# Side-chain changes in a nanobody designed against an Hpt domain

A helical surface that mixes alanines and apolar side chains with charges of both signs poses a chemical problem: a binder must cover the apolar patches without stranding the charged groups beside them. The site considered here, on an Hpt domain-containing protein from Alphaproteobacteria, was of this kind, and the binder was a 114-residue nanobody (VHH). All structures were computed, and the effects on binding, however plausible, were predicted rather than measured.

Target sequence: MTERPDQAGRGKGKKMLTNGRTKRRQASKTEAADPAIFDRAQLHQYTAGNGALERELIGLFLGQFAPIRAQLDAAQSGDDWKFAAHTLKGSARSIGAPKIAALAERLETMGYPGPKRRKQAILSELDRAMAAFAMEAEKVVG

Starting nanobody sequence: QVQLVESGGGLVQVGGSLRLSCVVSGSSFDYILIGWYRQAPGKRREMVADIIQSGDTTYAGSVKGRFTISRDNAKKTSYLQMNNVKPEDTGVYYCRLLRRRSYWGQGTQVTVSS

Numbering is sequential along each chain and follows no antibody scheme. A script chose the changes, all in the binder, and each variant was built on and compared with the running best.

In the starting model, binder I32 and L33 in CDR1 rested against target L62, M130, A131 and M135. In CDR2, I52 lay against target D127 and R128, and D56 formed a salt bridge with R128. In CDR3, R96 and S102 engaged target E138, L98 covered target A134, and R100 lay against target G63.

## 1. R99G

Were the binder to take on R99G, the predicted result would be improved binding. This CDR3 arginine had only grazed target L62, and glycine remained at the margin, near target L62 and G63. The contacts did little to explain the gain, although shedding a long, charged side chain with no partner may have helped. R99G entered the running best.

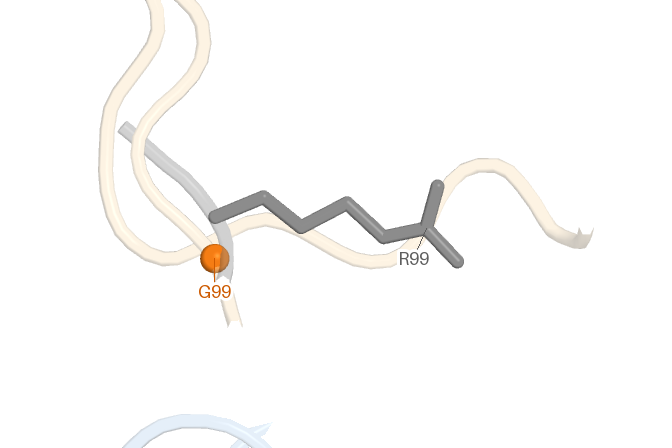
Close-up of R99G, with no target residue near enough to draw; in all close-ups the old side chain is gray, the new one orange and target residues blue. Dashes in these pictures mark polar contacts in a single prediction; a bond that most other predictions lack is treated as absent in the text.

## 2. I32F+D56T+G99P

The bottom line on I32F+D56T+G99P was much poorer predicted binding. Binder I32 had sat against target L62, F65, M130 and A131, D56 had paired with target R128, and G99 had been peripheral. The variant could not be placed reliably on the target. A bulkier ring, a lost charge or a stiffened CDR3 could each have been responsible, and none of the changes was kept.

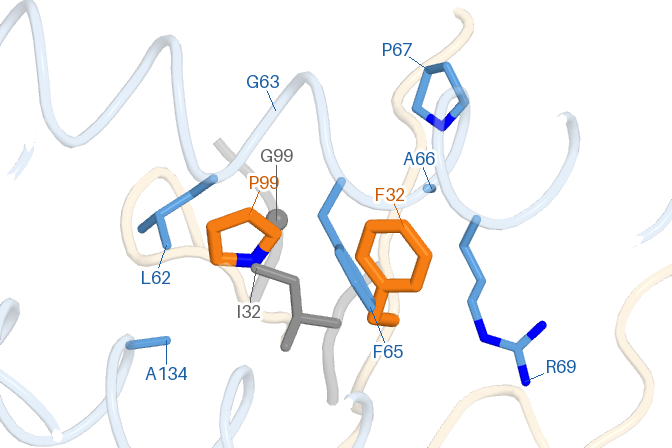
I32F and G99P overlaid on the earlier pose, with target residues including L62, G63, F65 and A134.

## 3. R100G+S102R

R100G+S102R was expected to weaken binding greatly. In CDR3, R100 had brushed target G59, L62 and G63, while S102 had hydrogen-bonded to target E138. No dependable pose emerged, so the new contacts were unknown. A second consecutive glycine, following G99, may have left the loop too flexible, but the two changes could not be separated. The running best stood.

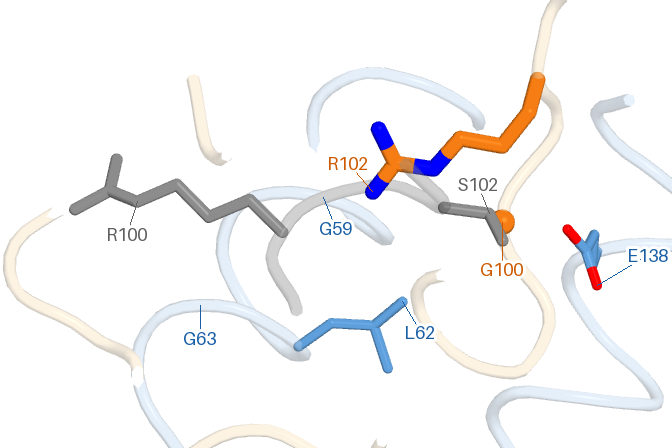
R100G+S102R overlaid on the earlier pose, with target G59, L62, G63 and E138.

## 4. I32V

Predicted binding after I32V was worse than that of the running best. Valine is one methylene shorter than the isoleucine that had met target L62, F65, M130 and A131, and with it the binder's placement became uncertain. Looser apolar contact was a possible cause in this background, though the result did not establish a general need for bulk here. I32 was retained.

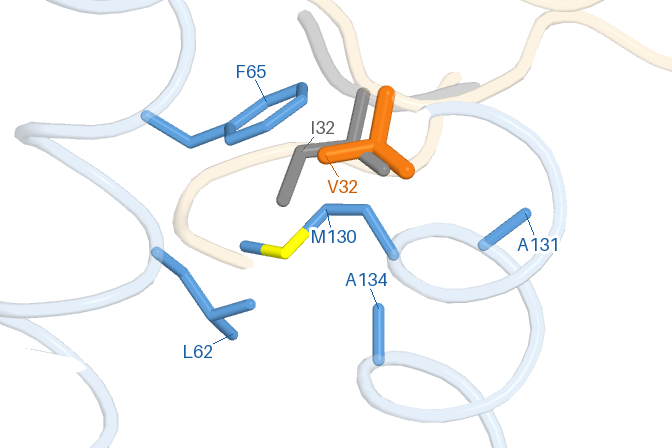
I32V with target L62, F65, M130, A131 and A134.

## 5. L33N+S54I+S102M

The L33N+S54I+S102M variant was dropped, as it was predicted to bind the target worse. Binder L33 had lightly touched target A131 and M135; in the variant's different pose, N33 hydrogen-bonded to target D127. S54 had made a backbone hydrogen bond to D127, and S102 a hydrogen bond to target E138, whereas neither I54 nor M102 held a lasting contact. The new bond apparently did not make up for losing polar anchors in both CDR2 and CDR3.

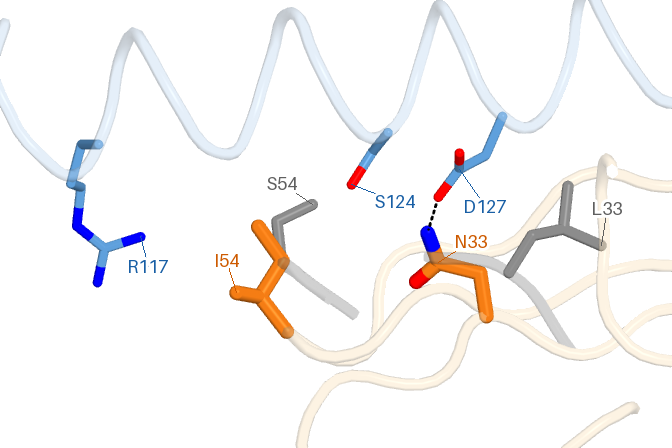
L33N and S54I, with the old binder overlaid on the new pose, alongside target R117, S124 and D127.

## 6. Y31V

Had the binder taken on Y31V, the computed result would have been weaker binding. The CDR1 tyrosine had made only glancing contact with target A66, and valine made no persistent contact at all. So small a difference hardly explained the loss, but the change stood alone, suggesting that the ring's reach or its effect on loop shape mattered. Y31 stayed.

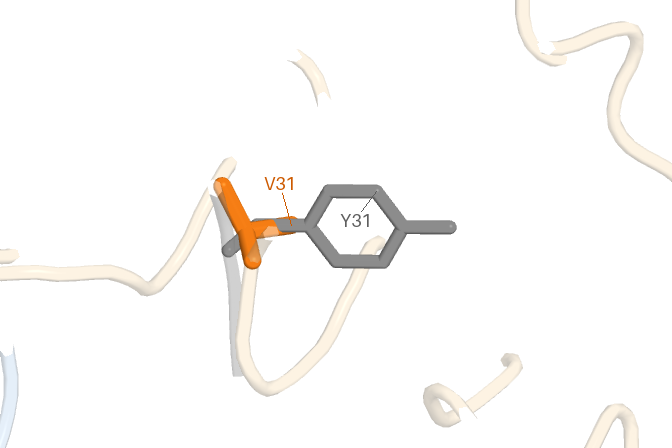
Y31V, with no target residue near enough to draw.

## 7. I32A+I52V+G99N

For I32A+I52V+G99N, the bottom line was improved predicted binding. Alanine gave up the contacts of I32 with target L62, F65, M130 and A131. V52 lay against target D127 and R128 as isoleucine had, and N99 skimmed target L62 and A134, where glycine had skimmed L62 and G63.

Elsewhere, binder D30 lost its contact with target A66, while binder Y31 settled against target A66, R69 and A70. CDR1 may thus have traded contact at position 32 for a better-seated tyrosine. Given the loss with I32V, smaller was not simply better, and no single change could be credited. All three were carried forward.

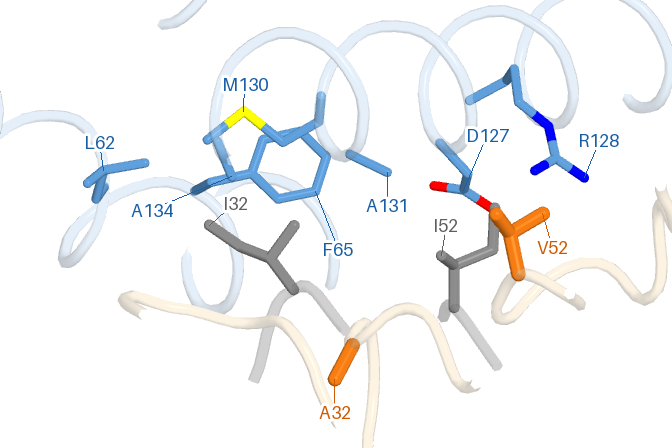
I52V and I32A with target residues including L62, F65, D127, R128 and A131.

## 8. L33Y+Q53W+R96I

L33Y+Q53W+R96I was expected to improve binding. Y33 took over the contacts of leucine with target A131 and M135, an apolar patch that plausibly suited a broad aromatic face. Q53 had just reached target D127, and W53 extended this light contact to target R69 and D73. I96 lost the salt bridge that arginine had made with target E138 and found no stable replacement. That bridge was therefore dispensable in this combination, perhaps offset by the added aromatic surface. The variant became the running best.

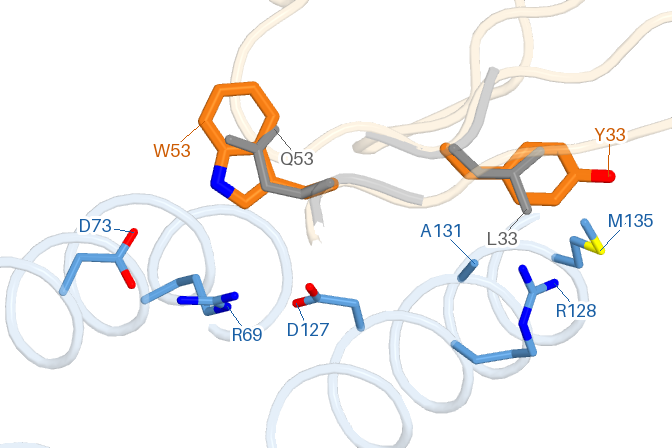
L33Y and Q53W, with the old binder overlaid on the new pose, alongside target residues including R69, D73, D127, A131 and M135.

## 9. S54Y+D56E

After S54Y+D56E, computed binding fell far below that of the running best. Binder S54 had nestled against target S124 and hydrogen-bonded to both S124 and D127. D56 had also met S124, and held target R128 through a salt bridge and a backbone hydrogen bond. The variant had no well-defined pose. Since glutamate preserved the charge, added bulk or length in this close-fitting part of CDR2 was a likelier cause. Both changes were discarded.

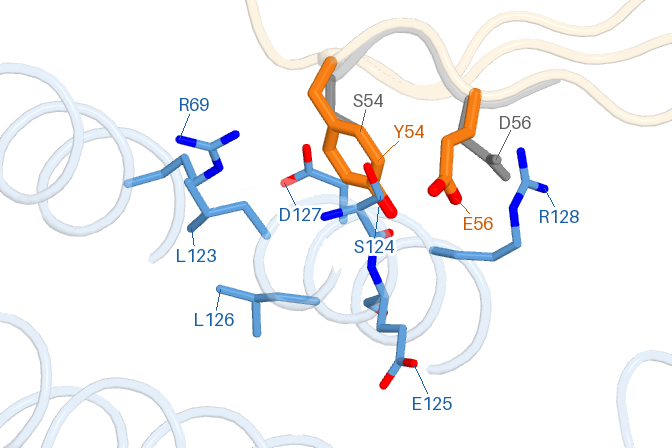
S54Y+D56E overlaid on the earlier pose, with target residues including S124, D127 and R128.

## 10. S54R+R101F

The S54R+R101F variant was set aside, with far worse predicted binding. It replaced the serine bonded to target S124 and D127, along with a CDR3 arginine on the fringe of target E138, and yielded no trustworthy pose. Arginine at position 54 could in principle have paired with D127, but may have been too large for the space. A contribution from R101F could not be excluded.

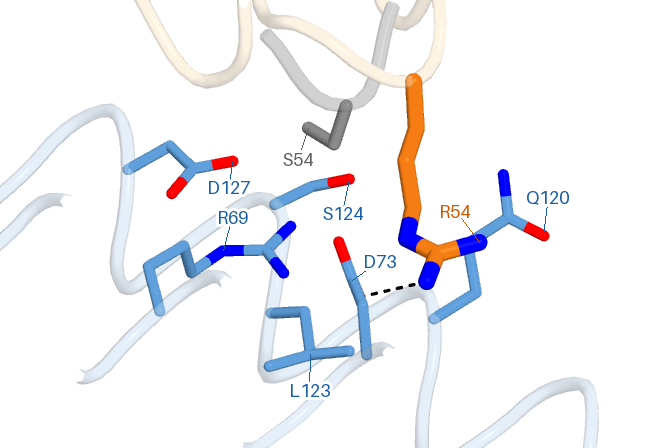
S54R with target residues including R69, D73, S124 and D127.

## 11. R100N+S102R

Were R100N+S102R introduced, the modelled result would be an improvement in binding. N100 sat against target L62, where arginine had only brushed L62 and G63. R102 exchanged the hydrogen bonds of serine to target E138 for close contact and a salt bridge, restoring the kind of charge pairing lost with R96I. Binder Y31 also gained contact with target D73, while L98 lost contact with target A131.

S102R had also appeared in variant 3, which fared much worse, so its value presumably depended on position 100 or on the intervening changes. Both changes joined the running best.

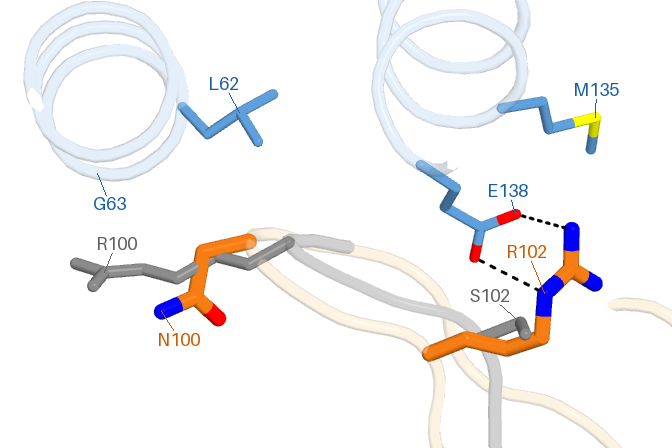
S102R and R100N with target L62, G63, M135 and E138.

## 12. T57R+T58I+L98I

The bottom line on T57R+T58I+L98I was a large predicted loss of binding. Both CDR2 threonines had lain at the edge of target R128, and L98 had covered target A134 and M135. The pose shifted: R57 had no consistent partner, I58 met target K82 and H86, and I98 only grazed target Q64. Binder Y31 lost its contact and hydrogen bond with target D73, and Y33 left target M135. Repulsion between R57 and target R128, or a poor fit of the β-branched I98, might have displaced the binder. The running best was unchanged.

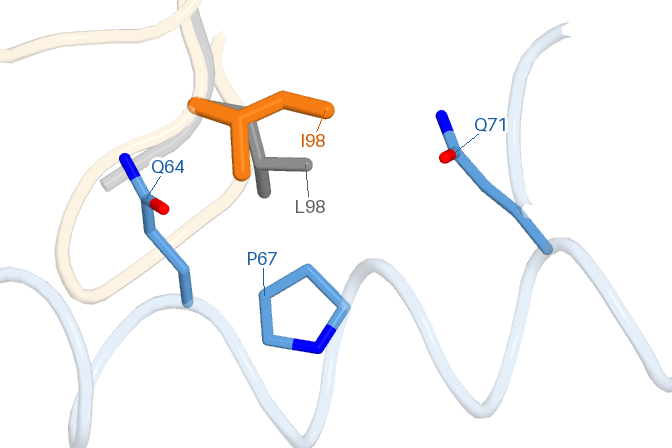
L98I, with the old binder overlaid on the new pose, alongside target Q64, P67 and Q71.

## 13. Y33Q+S54L+T58P

Y33Q+S54L+T58P was expected to weaken binding severely. It removed the ring over target A131 and M135, replaced the serine bonded to target D127, and put proline where threonine had lightly touched target R128. The binder's position could not be resolved with confidence. A polar amide on an apolar patch, crowding at position 54 and a constrained backbone were all plausible causes. Nothing was carried forward.

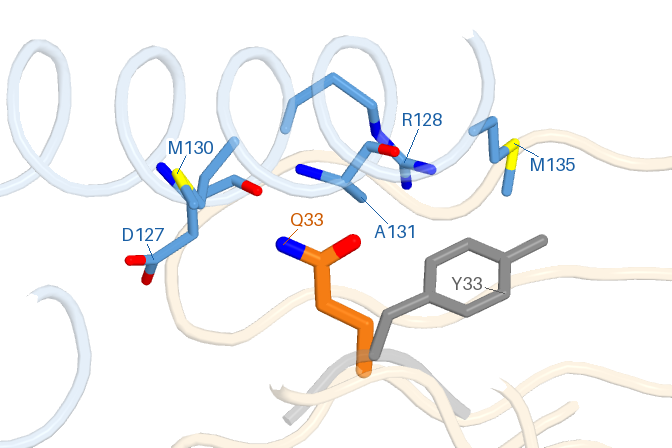
Y33Q overlaid on the earlier pose, with target residues including M130, A131 and M135.

## 14. V52I+W53Q+R102S

Binding after V52I+W53Q+R102S was predicted to be far worse than that of the running best. V52 had rested on target D127 and R128, W53 had skirted target R69, D73 and D127, and R102 had formed the salt bridge with target E138. No reliable pose remained. Each change restored a starting residue, which suggested that the interface had come to depend on at least one of the replacements. With I96 still present, the variant also lacked both arginines that had bridged to E138. It was not kept.

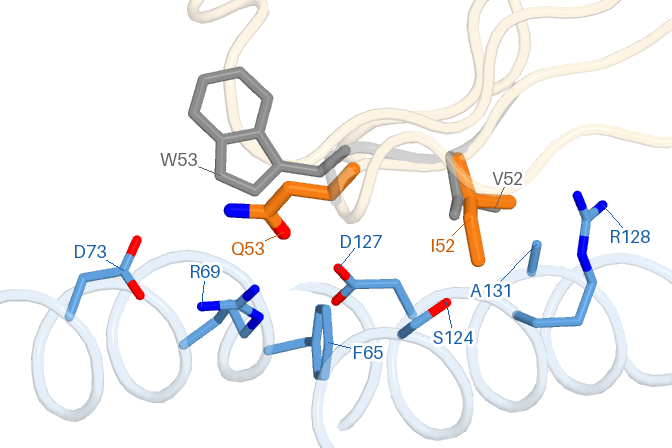
V52I and W53Q overlaid on the earlier pose, with target residues including R69, D73, D127 and R128.

## 15. D50E+N100S

The D50E+N100S variant was rejected, being predicted to bind much less well. Binder D50 had formed a salt bridge with target R128, whereas E50 merely brushed target M135. S100 kept only a faint version of the contact between N100 and target L62. Binder D56 gained close contact with R128 but lost its backbone hydrogen bond to it. The longer acid appeared to misplace its charge, although the looser contact at L62 may also have counted.

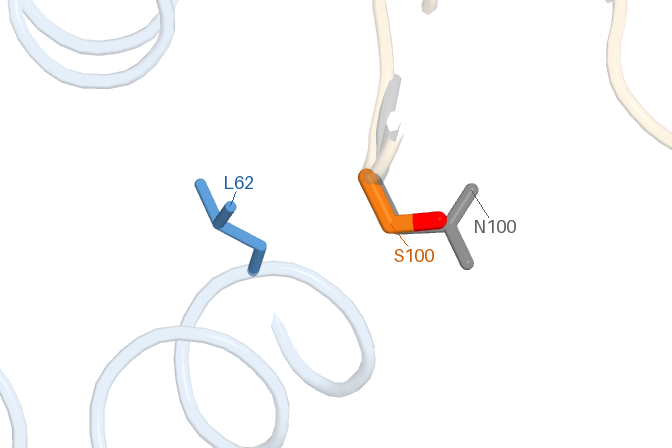
N100S, with the old binder overlaid on the new pose, alongside target L62.

## 16. S54I+R102T

Were the binder to acquire S54I+R102T, the predicted result would be a large loss of binding. S54 had fitted against target S124 and hydrogen-bonded to target D127, and R102 had paired with target E138. The variant gave no credible pose. Isoleucine has no hydroxyl and threonine no charge, so anchors at both acidic residues were probably compromised together. Neither change was adopted.

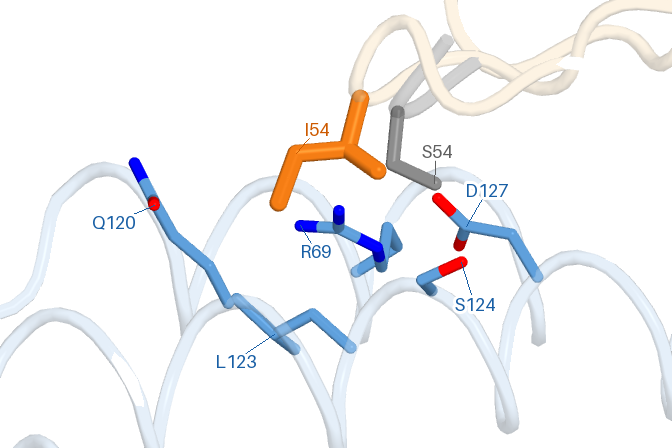
S54I with target R69, Q120, L123, S124 and D127.

## The final design and what the target favored

Variant 11 was the best overall, with a confidently modelled interface and far better predicted binding than the starting nanobody. Relative to the start, it carried I32A+L33Y+I52V+Q53W+R96I+R99N+R100N+S102R.

Final nanobody sequence: QVQLVESGGGLVQVGGSLRLSCVVSGSSFDYAYIGWYRQAPGKRREMVADIVWSGDTTYAGSVKGRFTISRDNAKKTSYLQMNNVKPEDTGVYYCILLNNRRYWGQGTQVTVSS

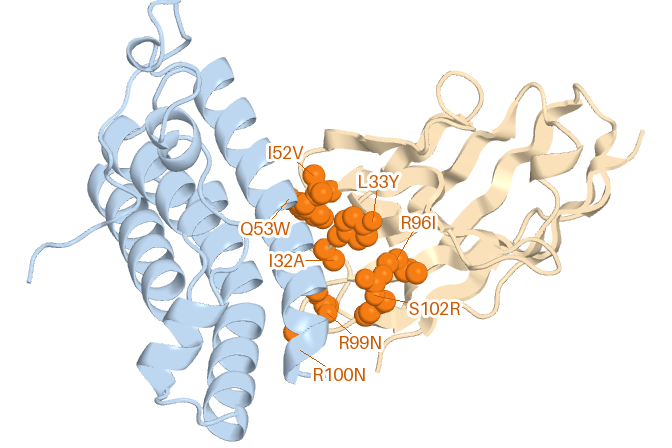
The whole final complex, with the target pale blue, the binder pale orange and side chains that differ from the start as orange spheres.

The predictions favored short side chains in CDR2 at the target's polar patch: binder D50 and D56 paired with target R128, V52 against target D127 and R128, and S54 beside target S124 and hydrogen-bonded to D127. On the apolar surface they favored binder Y33 and L98 over target A131, A134 and M135. Binder Y31 lay along target A66, R69 and A70 and hydrogen-bonded to target D73, and position 32 could be as small as alanine in that setting. In CDR3, the preferred arrangement placed N100 against target L62 and the positive charge of R102 at target E138.

The predictions argued against larger residues at binder position 54, longer acids at 50 or 56, valine in place of Y31, and leaving target E138 without a polar partner. Apart from Y31V, these cautions rested on variants with several changes, so they are best read as preferences of the interface as a whole.